# Substitutions in a minibinder against a YecA family protein

The target is a YecA family protein from Alteromonadaceae, or possibly one domain of it.

Target sequence: MSDVTLPDYDDFDFLLQNNKLPCSASEVHGILCGSICGGMSEASREWLSIVRDFCLDGESVPEDVVSAMINLYKATFEQLKDGQLAFQIYLPEDDVSLTERAETLIEWLNGFLSSIGVQSVNLQAADEEIREAFQDLVAISKMDTELEETEENFQSFEEIVEYIRITAILCFGEFGDALPEDLPNKPTLH

Its binding site is mostly helical, mixing acidic and hydrophobic side chains, with loops alongside. The binder has 63 residues and meets the site mainly through its second helix.

Starting binder: MSDDLIEEMEKEYEEDEEELEKLLQELDESDDDEESFWLKIRIERLEYKLKLYRVLLKFFRRR

Co-folded model of the target and the binder:
Amino acid sequence: MSDVTLPDYDDFDFLLQNNKLPCSASEVHGILCGSICGGMSEASREWLSIVRDFCLDGESVPEDVVSAMINLYKATFEQLKDGQLAFQIYLPEDDVSLTERAETLIEWLNGFLSSIGVQSVNLQAADEEIREAFQDLVAISKMDTELEETEENFQSFEEIVEYIRITAILCFGEFGDALPEDLPNKPTLH
Amino acid sequence: MSDDLIEEMEKEYEEDEEELEKLLQELDESDDDEESFWLKIRIERLEYKLKLYRVLLKFFRRR
Repeated sequence: MSDVTLPDYDDFDFLLQNNKLPCSASEVHGILCGSICGGMSEASREWLSIVRDFCLDGESVPEDVVSAMINLYKATFEQLKDGQLAFQIYLPEDDVSLTERAETLIEWLNGFLSSIGVQSVNLQAADEEIREAFQDLVAISKMDTELEETEENFQSFEEIVEYIRITAILCFGEFGDALPEDLPNKPTLH
Repeated sequence: MSDDLIEEMEKEYEEDEEELEKLLQELDESDDDEESFWLKIRIERLEYKLKLYRVLLKFFRRR
């Protein structure tokens, strides 16, 4: 049913650079995902304050950038609600080096972890599985990003990306603000 | 300083294999679409996590 795609990565990243904002598209997307997966509603704009505080040093965001971020937030929310698992992590295309892709993945992950932490999710009440998944994400965030471009390392990188993607979906199922008719709820929540 | 991290990871790997087998059995026994959907997500995470142990041992176990 849903075939929502995110805006083009390079276009969004260029918009940030053209407005001299010090964040990458991946970092912004990570913050948006952490907000959504931590329970923020589809209509909320509270993620804006998180973006300003974590990657813009509290500076205001130009209006046309705010509009683009709102569109990214909505598209991301729709992807996470999709029962066909359309959600994708926002990364530069493979025409950049593997090291650069790994660095932007870490930016995404740092944004995700920071933002979901702000949502006050009840990790103590969460299953051990969820707590272990968060520990894994923290460990991945500290990995060495200087990767030799071998077939094995390209495959390993894709496996890491998929692990993070699946973990974000699991977090959305546990903590997210999903509508019942869009995505099956966890059995304990219906 | 020993390789306690490696032993700890090997123990975690075995525990995850056991949990994966448990989840696979739960999926086989499930007759509820919502339950089956989330079991598949949990299973897929563990399958990638088991692959991740190999990646972590290769990248973080440096001499």

Every structure and effect described here is computed, and none comes from measurement. Each mutant is compared with the parent sequence, the best binder so far. Substituted residues always belong to the binder, and their contact partners to the target.

## Glu34Asp/Lys49Arg/Val55Ile

Binder Glu34 rests on target Pro184 and Asn185, Lys49 forms a salt bridge with Asp136, and Val55 touches Ser156 and Ile160. It seems from the prediction that these substitutions favor binding, and the mutant becomes the parent sequence.

Arg49 bridges to both Glu132 and Asp136, and binder Arg45 also gains Glu132. Ile55 adds contact with Glu159, while Asp34 keeps only Pro184. Arginine's broad charged group plausibly suits the clustered carboxylates, though its share cannot be separated.

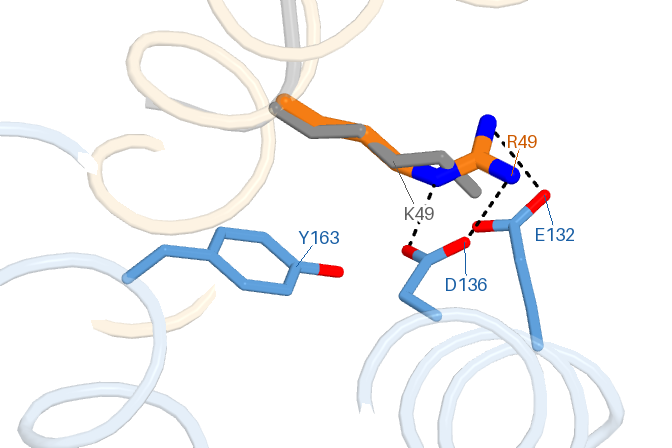
Lys49Arg near target Glu132, Asp136 and Tyr163, with the old side chain gray, the new one orange and target residues blue. Dashes in these pictures mark polar contacts in a single prediction; the text goes by what most predictions agree on, which may be fewer bonds.

## Trp38Gln/Tyr48Glu/Arg49Tyr

Binder Trp38 lies against target Ile169, Leu170 and Gly173, Tyr48 covers Glu159, Glu162, Tyr163 and Ile166, and Arg49 holds its salt bridges. If these substitutions were made, predicted binding would be severely compromised.

No reliable placement emerges. Removing a large hydrophobic side chain while making the binder more negative beside an acidic surface is a likely cause.

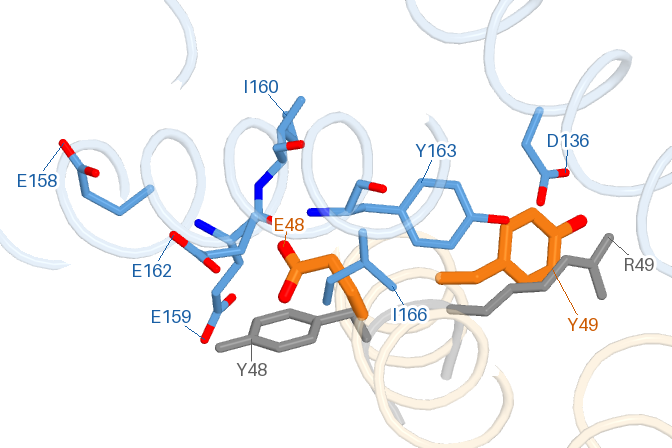
Arg49Tyr and Tyr48Glu, laid onto the parent's pose, near target Asp136, Glu159, Glu162 and Tyr163.

## Arg45Tyr/Lys58Glu/Phe60Lys

Binder Arg45 pairs with target Glu132 and Asp136, Lys58 pairs with Glu152, and Phe60 grazes Ala139. Predicted affinity is diminished relative to the parent.

Tyr45 trades the salt bridges for a hydrogen bond to the Glu129 backbone and contact with Leu170. Lys60 finds no lasting partner. Glu58 faces Glu152, so repulsion may contribute.

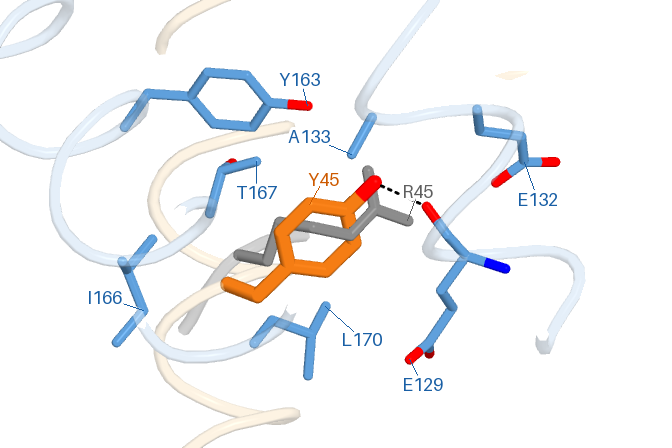
Arg45Tyr near target Glu129, Glu132, Tyr163 and Leu170.

## Arg42Glu/Lys51Gly/Leu52Met

Binder Arg42 forms a salt bridge with target Glu129, Lys51 leans on Glu159, and Leu52 sits against Asp136, Ile140 and Tyr163. Once these substitutions are made, the binder is expected to grip far more loosely than the parent.

Met52 keeps those contacts and adds Ile160, but Glu42 confronts Glu129 and Gly51 hardly reaches Glu159. Lost charge complementarity probably hurts, and glycine may also loosen the helix.

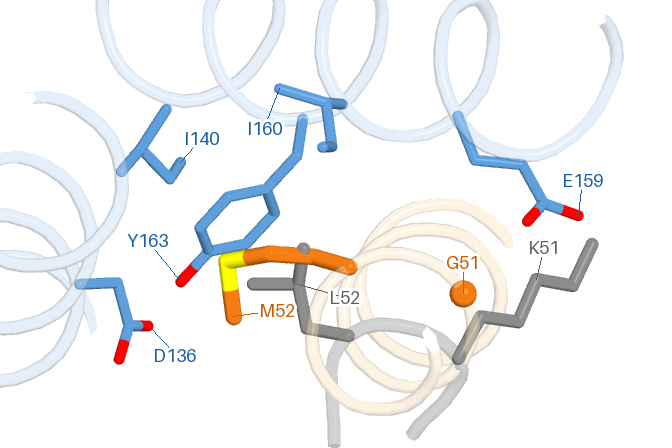
Leu52Met and Lys51Gly near target Asp136, Ile140, Glu159 and Tyr163.

## Asp16Tyr/Lys51Glu

Binder Asp16, on the first helix, lies near the like-charged target Glu132, and Lys51 touches Glu159. In the model, this pair seems strongly unfavorable to binding.

Tyr16 removes one repulsion but makes no stable contact. Glu51 creates another against Glu159, which makes the charge reversal the likelier culprit.

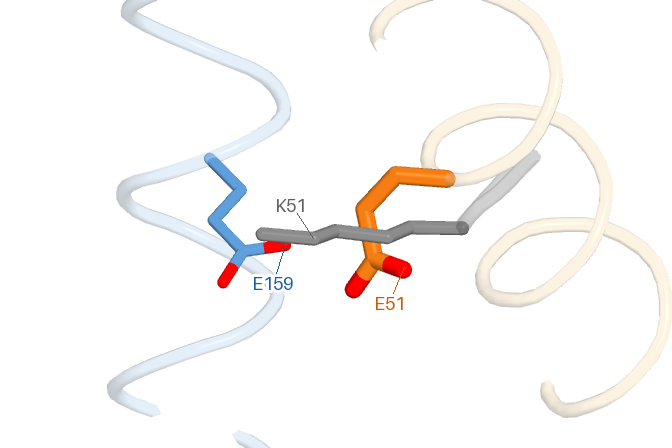
Lys51Glu beside target Glu159.

## Asp34Pro/Tyr48Trp/Lys58Asn

Binder Asp34 touches target Pro184, and Tyr48 lies across Glu159, Glu162, Tyr163 and Ile166. Lys58 pairs with Glu152 and hydrogen-bonds to Asn153 and Ser156. With these substitutions, modelled binding would probably be compromised.

Pro34 keeps its partner, Trp48 loses Ile166, and Asn58 lets go of the target. Again, losing the lysine opposite Glu152 may matter.

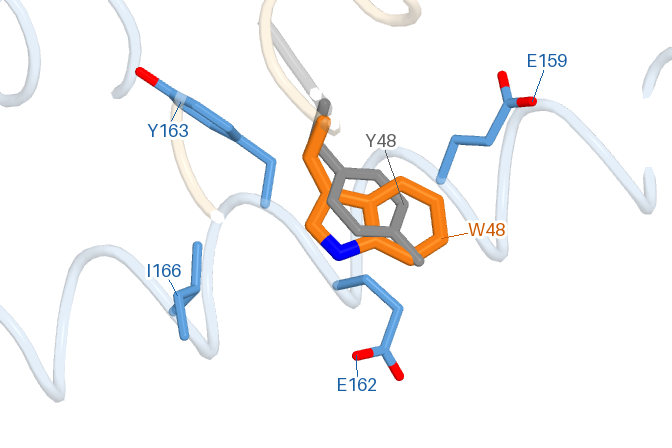
Tyr48Trp near target Glu159, Glu162, Tyr163 and Ile166.

## Phe37Tyr/Arg42Lys/Arg49Lys

Binder Phe37 nestles against target Leu85, Leu183 and Pro184. Arg42 pairs with Glu129, and Arg49 with Glu132 and Asp136. The status of this mutant is lower computed affinity than the parent.

Both lysines preserve the salt bridges, although binder Arg45 loses Glu132. Tyr37 retains only Pro184, perhaps because its hydroxyl fits poorly among the leucines. Conserving charge is evidently no guarantee.

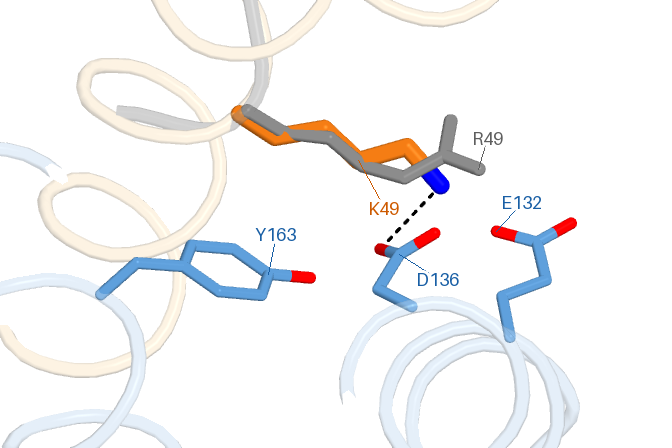
Arg49Lys near target Glu132, Asp136 and Tyr163.

## Leu24Thr/Arg45Trp

Binder Leu24 has no persistent target contact. Arg45, besides its salt bridges, touches target Ala133, Tyr163 and Ile166. With both replaced, the binder is predicted to grip about as tightly as the parent, which is kept.

Thr24 stays clear of the target. Trp45 gives up the salt bridges but adds contact with Glu129 and Leu170 and hydrogen-bonds to Tyr163 and Thr167. Packing in this partly hydrophobic spot apparently compensates for the charge.

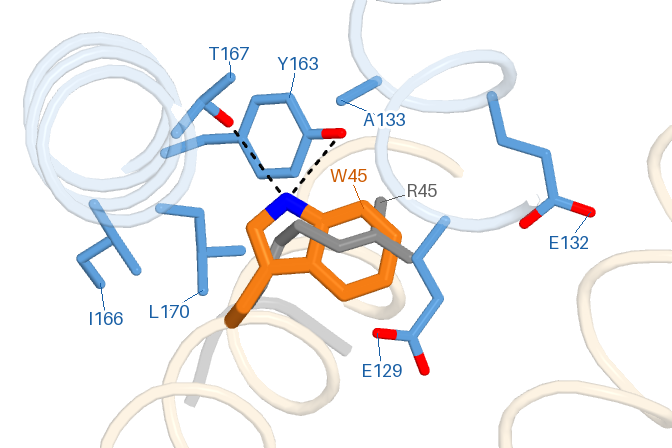
Arg45Trp near target Ala133, Tyr163, Thr167 and Leu170.

## Asp16Pro/Glu44Phe/Ile55Glu

Binder Asp16 sits near target Glu132, Glu44 touches Ile166 close to Glu162, and Ile55 contacts Ser156, Glu159 and Ile160. These substitutions appear highly unfavorable to predicted binding.

Phe44 keeps Ile166, and Pro16 has no stable partner. Glu55 exchanges packing for a like charge near Glu159. That repulsion, and a proline within the first helix, could each do harm.

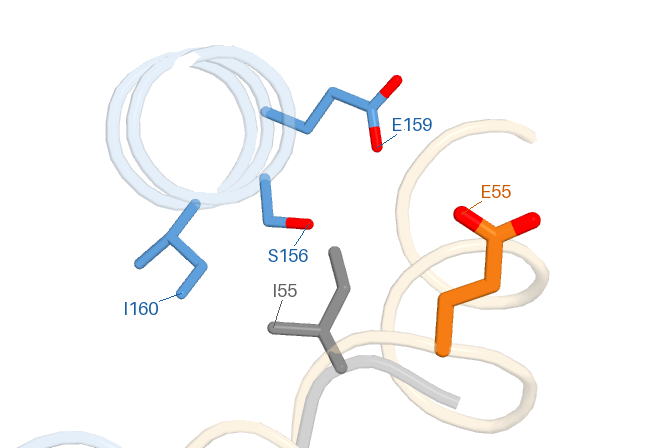
Ile55Glu near target Ser156, Glu159 and Ile160.

## Asp34Tyr/Phe59Thr

Binder Asp34 touches only target Pro184, whereas Phe59 spreads over Met143, Leu147, Asn153, Ser156 and Ile160. If both were replaced, computed binding would probably be improved, so this mutant becomes the parent sequence.

The binder shifts. Tyr34 lies on target Leu179 and Leu183, binder Phe37 and Trp38 reach Pro180, and binder Ser30 gains a backbone hydrogen bond to Lys186. Thr59 has no lasting contact. Better hydrophobic packing on the loop may outweigh that loss, though neither substitution is tested alone.

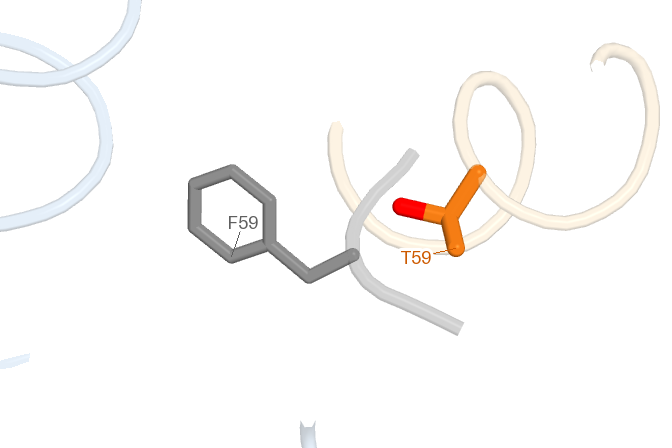
Phe59Thr, with the earlier binder laid onto the new pose and no target residue near enough to draw.

## Phe37Met/Tyr48His/Ile55Trp

Binder Phe37 now touches target Gly83, Leu85, Pro180 and Leu183. Tyr48 covers Glu159, Glu162 and Tyr163, and Ile55 meets Ser156 and Ile160. Predicted affinity falls far below the parent's.

The pose moves again. His48 hydrogen-bonds to Glu159, Trp55 leaves Ile160 for Glu152 and Ser156, and Met37 touches only Pro184. Several recently gained loop contacts vanish, which probably explains much of the drop.

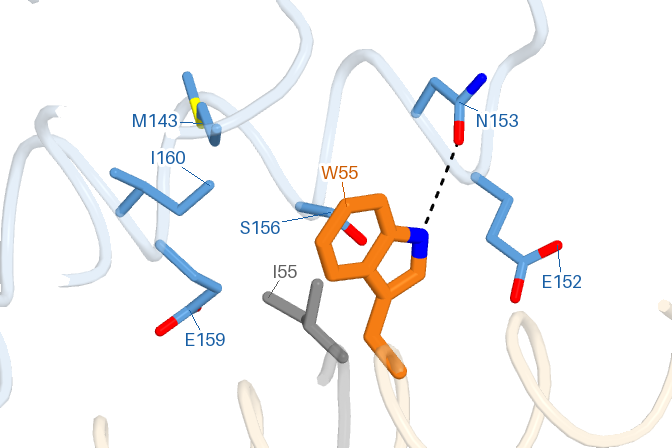
Ile55Trp near target Glu152, Ser156 and Ile160.

## Lys40Asn/Arg45Leu/Ile55Ser

Binder Lys40 has no regular partner, Arg45 pairs with target Glu132 and Asp136, and Ile55 rests on Ser156 and Ile160. Once all three change, the modelled grip is much looser than the parent's.

Asn40 remains unengaged, and Ser55 only brushes Ser156. Leu45 touches Tyr163 and Ile166 but offers neither arginine's salt bridges nor tryptophan's hydrogen bonds. Both interface changes probably contribute.

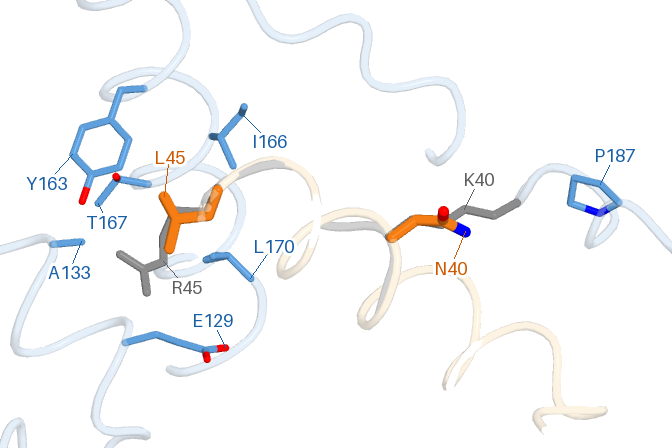
Arg45Leu and Lys40Asn, with target Glu129, Tyr163, Ile166 and Pro187.

## Tyr34Leu/Ser36Asp/Arg49Met

Binder Tyr34 lies on target Leu179 and Leu183, Ser36 grazes Lys186, and Arg49 bridges Glu132 and Asp136. It seems that these substitutions are very unfavorable to computed binding.

The mutant has no trustworthy pose, so contacts cannot explain the result. Uncharged methionine cannot form the salt bridges, and leucine may cover the loop less well.

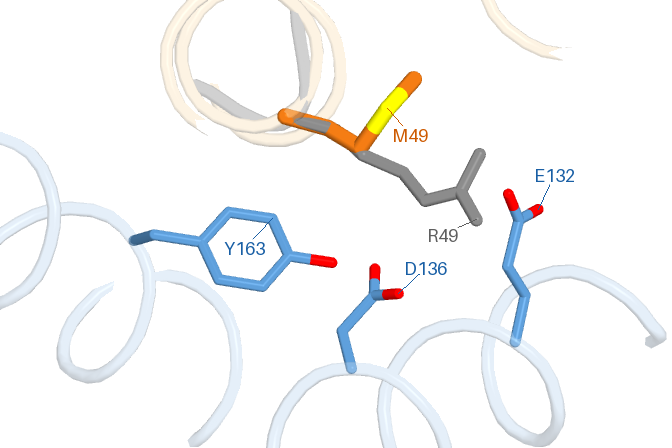
Arg49Met near target Glu132, Asp136 and Tyr163.

## Tyr48Ala/Thr59Ile

Binder Tyr48 covers target Glu159, Glu162 and Tyr163, while Thr59 stays off the target. If these substitutions were made, predicted binding would be essentially untouched, and the parent stays.

Ala48 keeps only Tyr163, and Ile59 just reaches Met143. The tyrosine ring thus looks dispensable, suggesting that the earlier losses involving position 48 arise from the replacements or their companion substitutions.

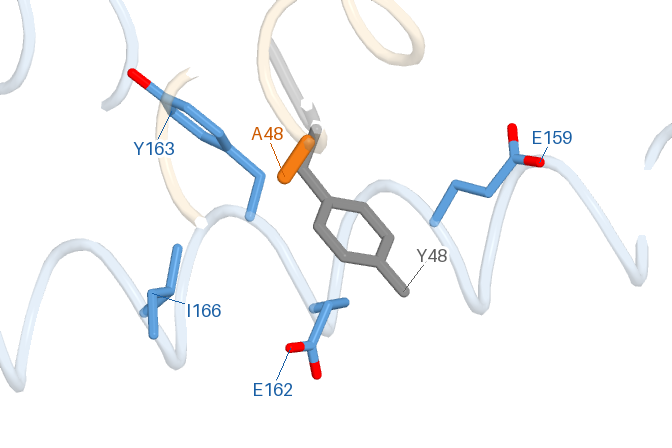
Tyr48Ala near target Glu159, Glu162 and Tyr163.

## Arg42Phe/Lys51Met/Leu52Phe

Binder Arg42 pairs with target Glu129, Lys51 touches Glu159, and Leu52 fits against Asp136, Ile140 and Tyr163. Expected affinity is sharply diminished relative to the parent.

No dependable pose is found. Two positive charges facing glutamates are gone, and Phe52 may crowd its neighbors, but these causes cannot be told apart.

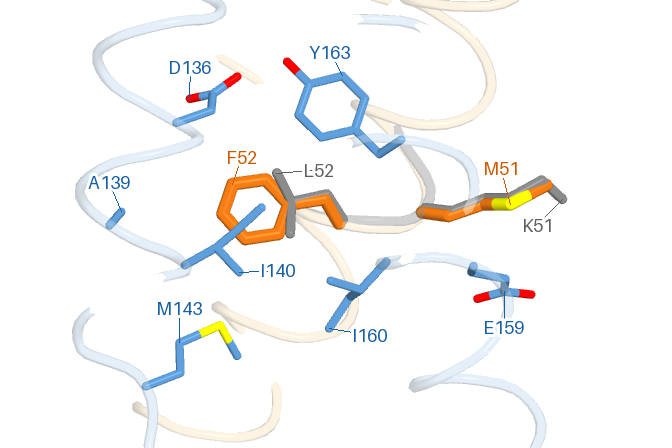
Leu52Phe and Lys51Met near target Asp136, Ile140, Glu159 and Tyr163.

## The resulting design

The best design carries Glu34Tyr/Lys49Arg/Val55Ile/Phe59Thr. Its interface is modelled with confidence, and it is predicted to bind far better than the starting binder.

Final binder: MSDDLIEEMEKEYEEDEEELEKLLQELDESDDDYESFWLKIRIERLEYRLKLYRILLKTFRRR

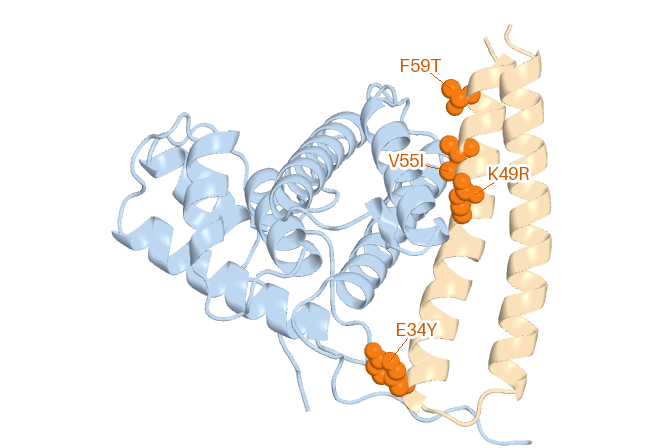
The final complex, with the target pale blue, the binder pale orange and side chains that differ from the start as orange spheres.

## What this target wants

Most substitutions come in groups, so preferences at single positions are inferences. The predictions favor positive binder side chains facing the target's acids: Arg42 at Glu129, Arg49 at Glu132 and Asp136, Lys51 at Glu159 and Lys58 at Glu152. Position 45 accepts arginine or tryptophan, both of which combine packing with polar bonds.

They also favor aromatic Tyr34, Phe37 and Trp38 against the target loop around Leu179, Pro180 and Leu183 and the nearby Leu85 and Ile169. Medium aliphatic side chains suit binder positions 52 and 55, against target Ile140 and Ile160 respectively. Binder positions 48 and 59 can do without large rings.

The changes to avoid, by these predictions, are glutamate at binder positions 42, 51, 55 or 58, loss of the positive charge at 49, replacement of Phe37, and a very small or very bulky side chain at 55.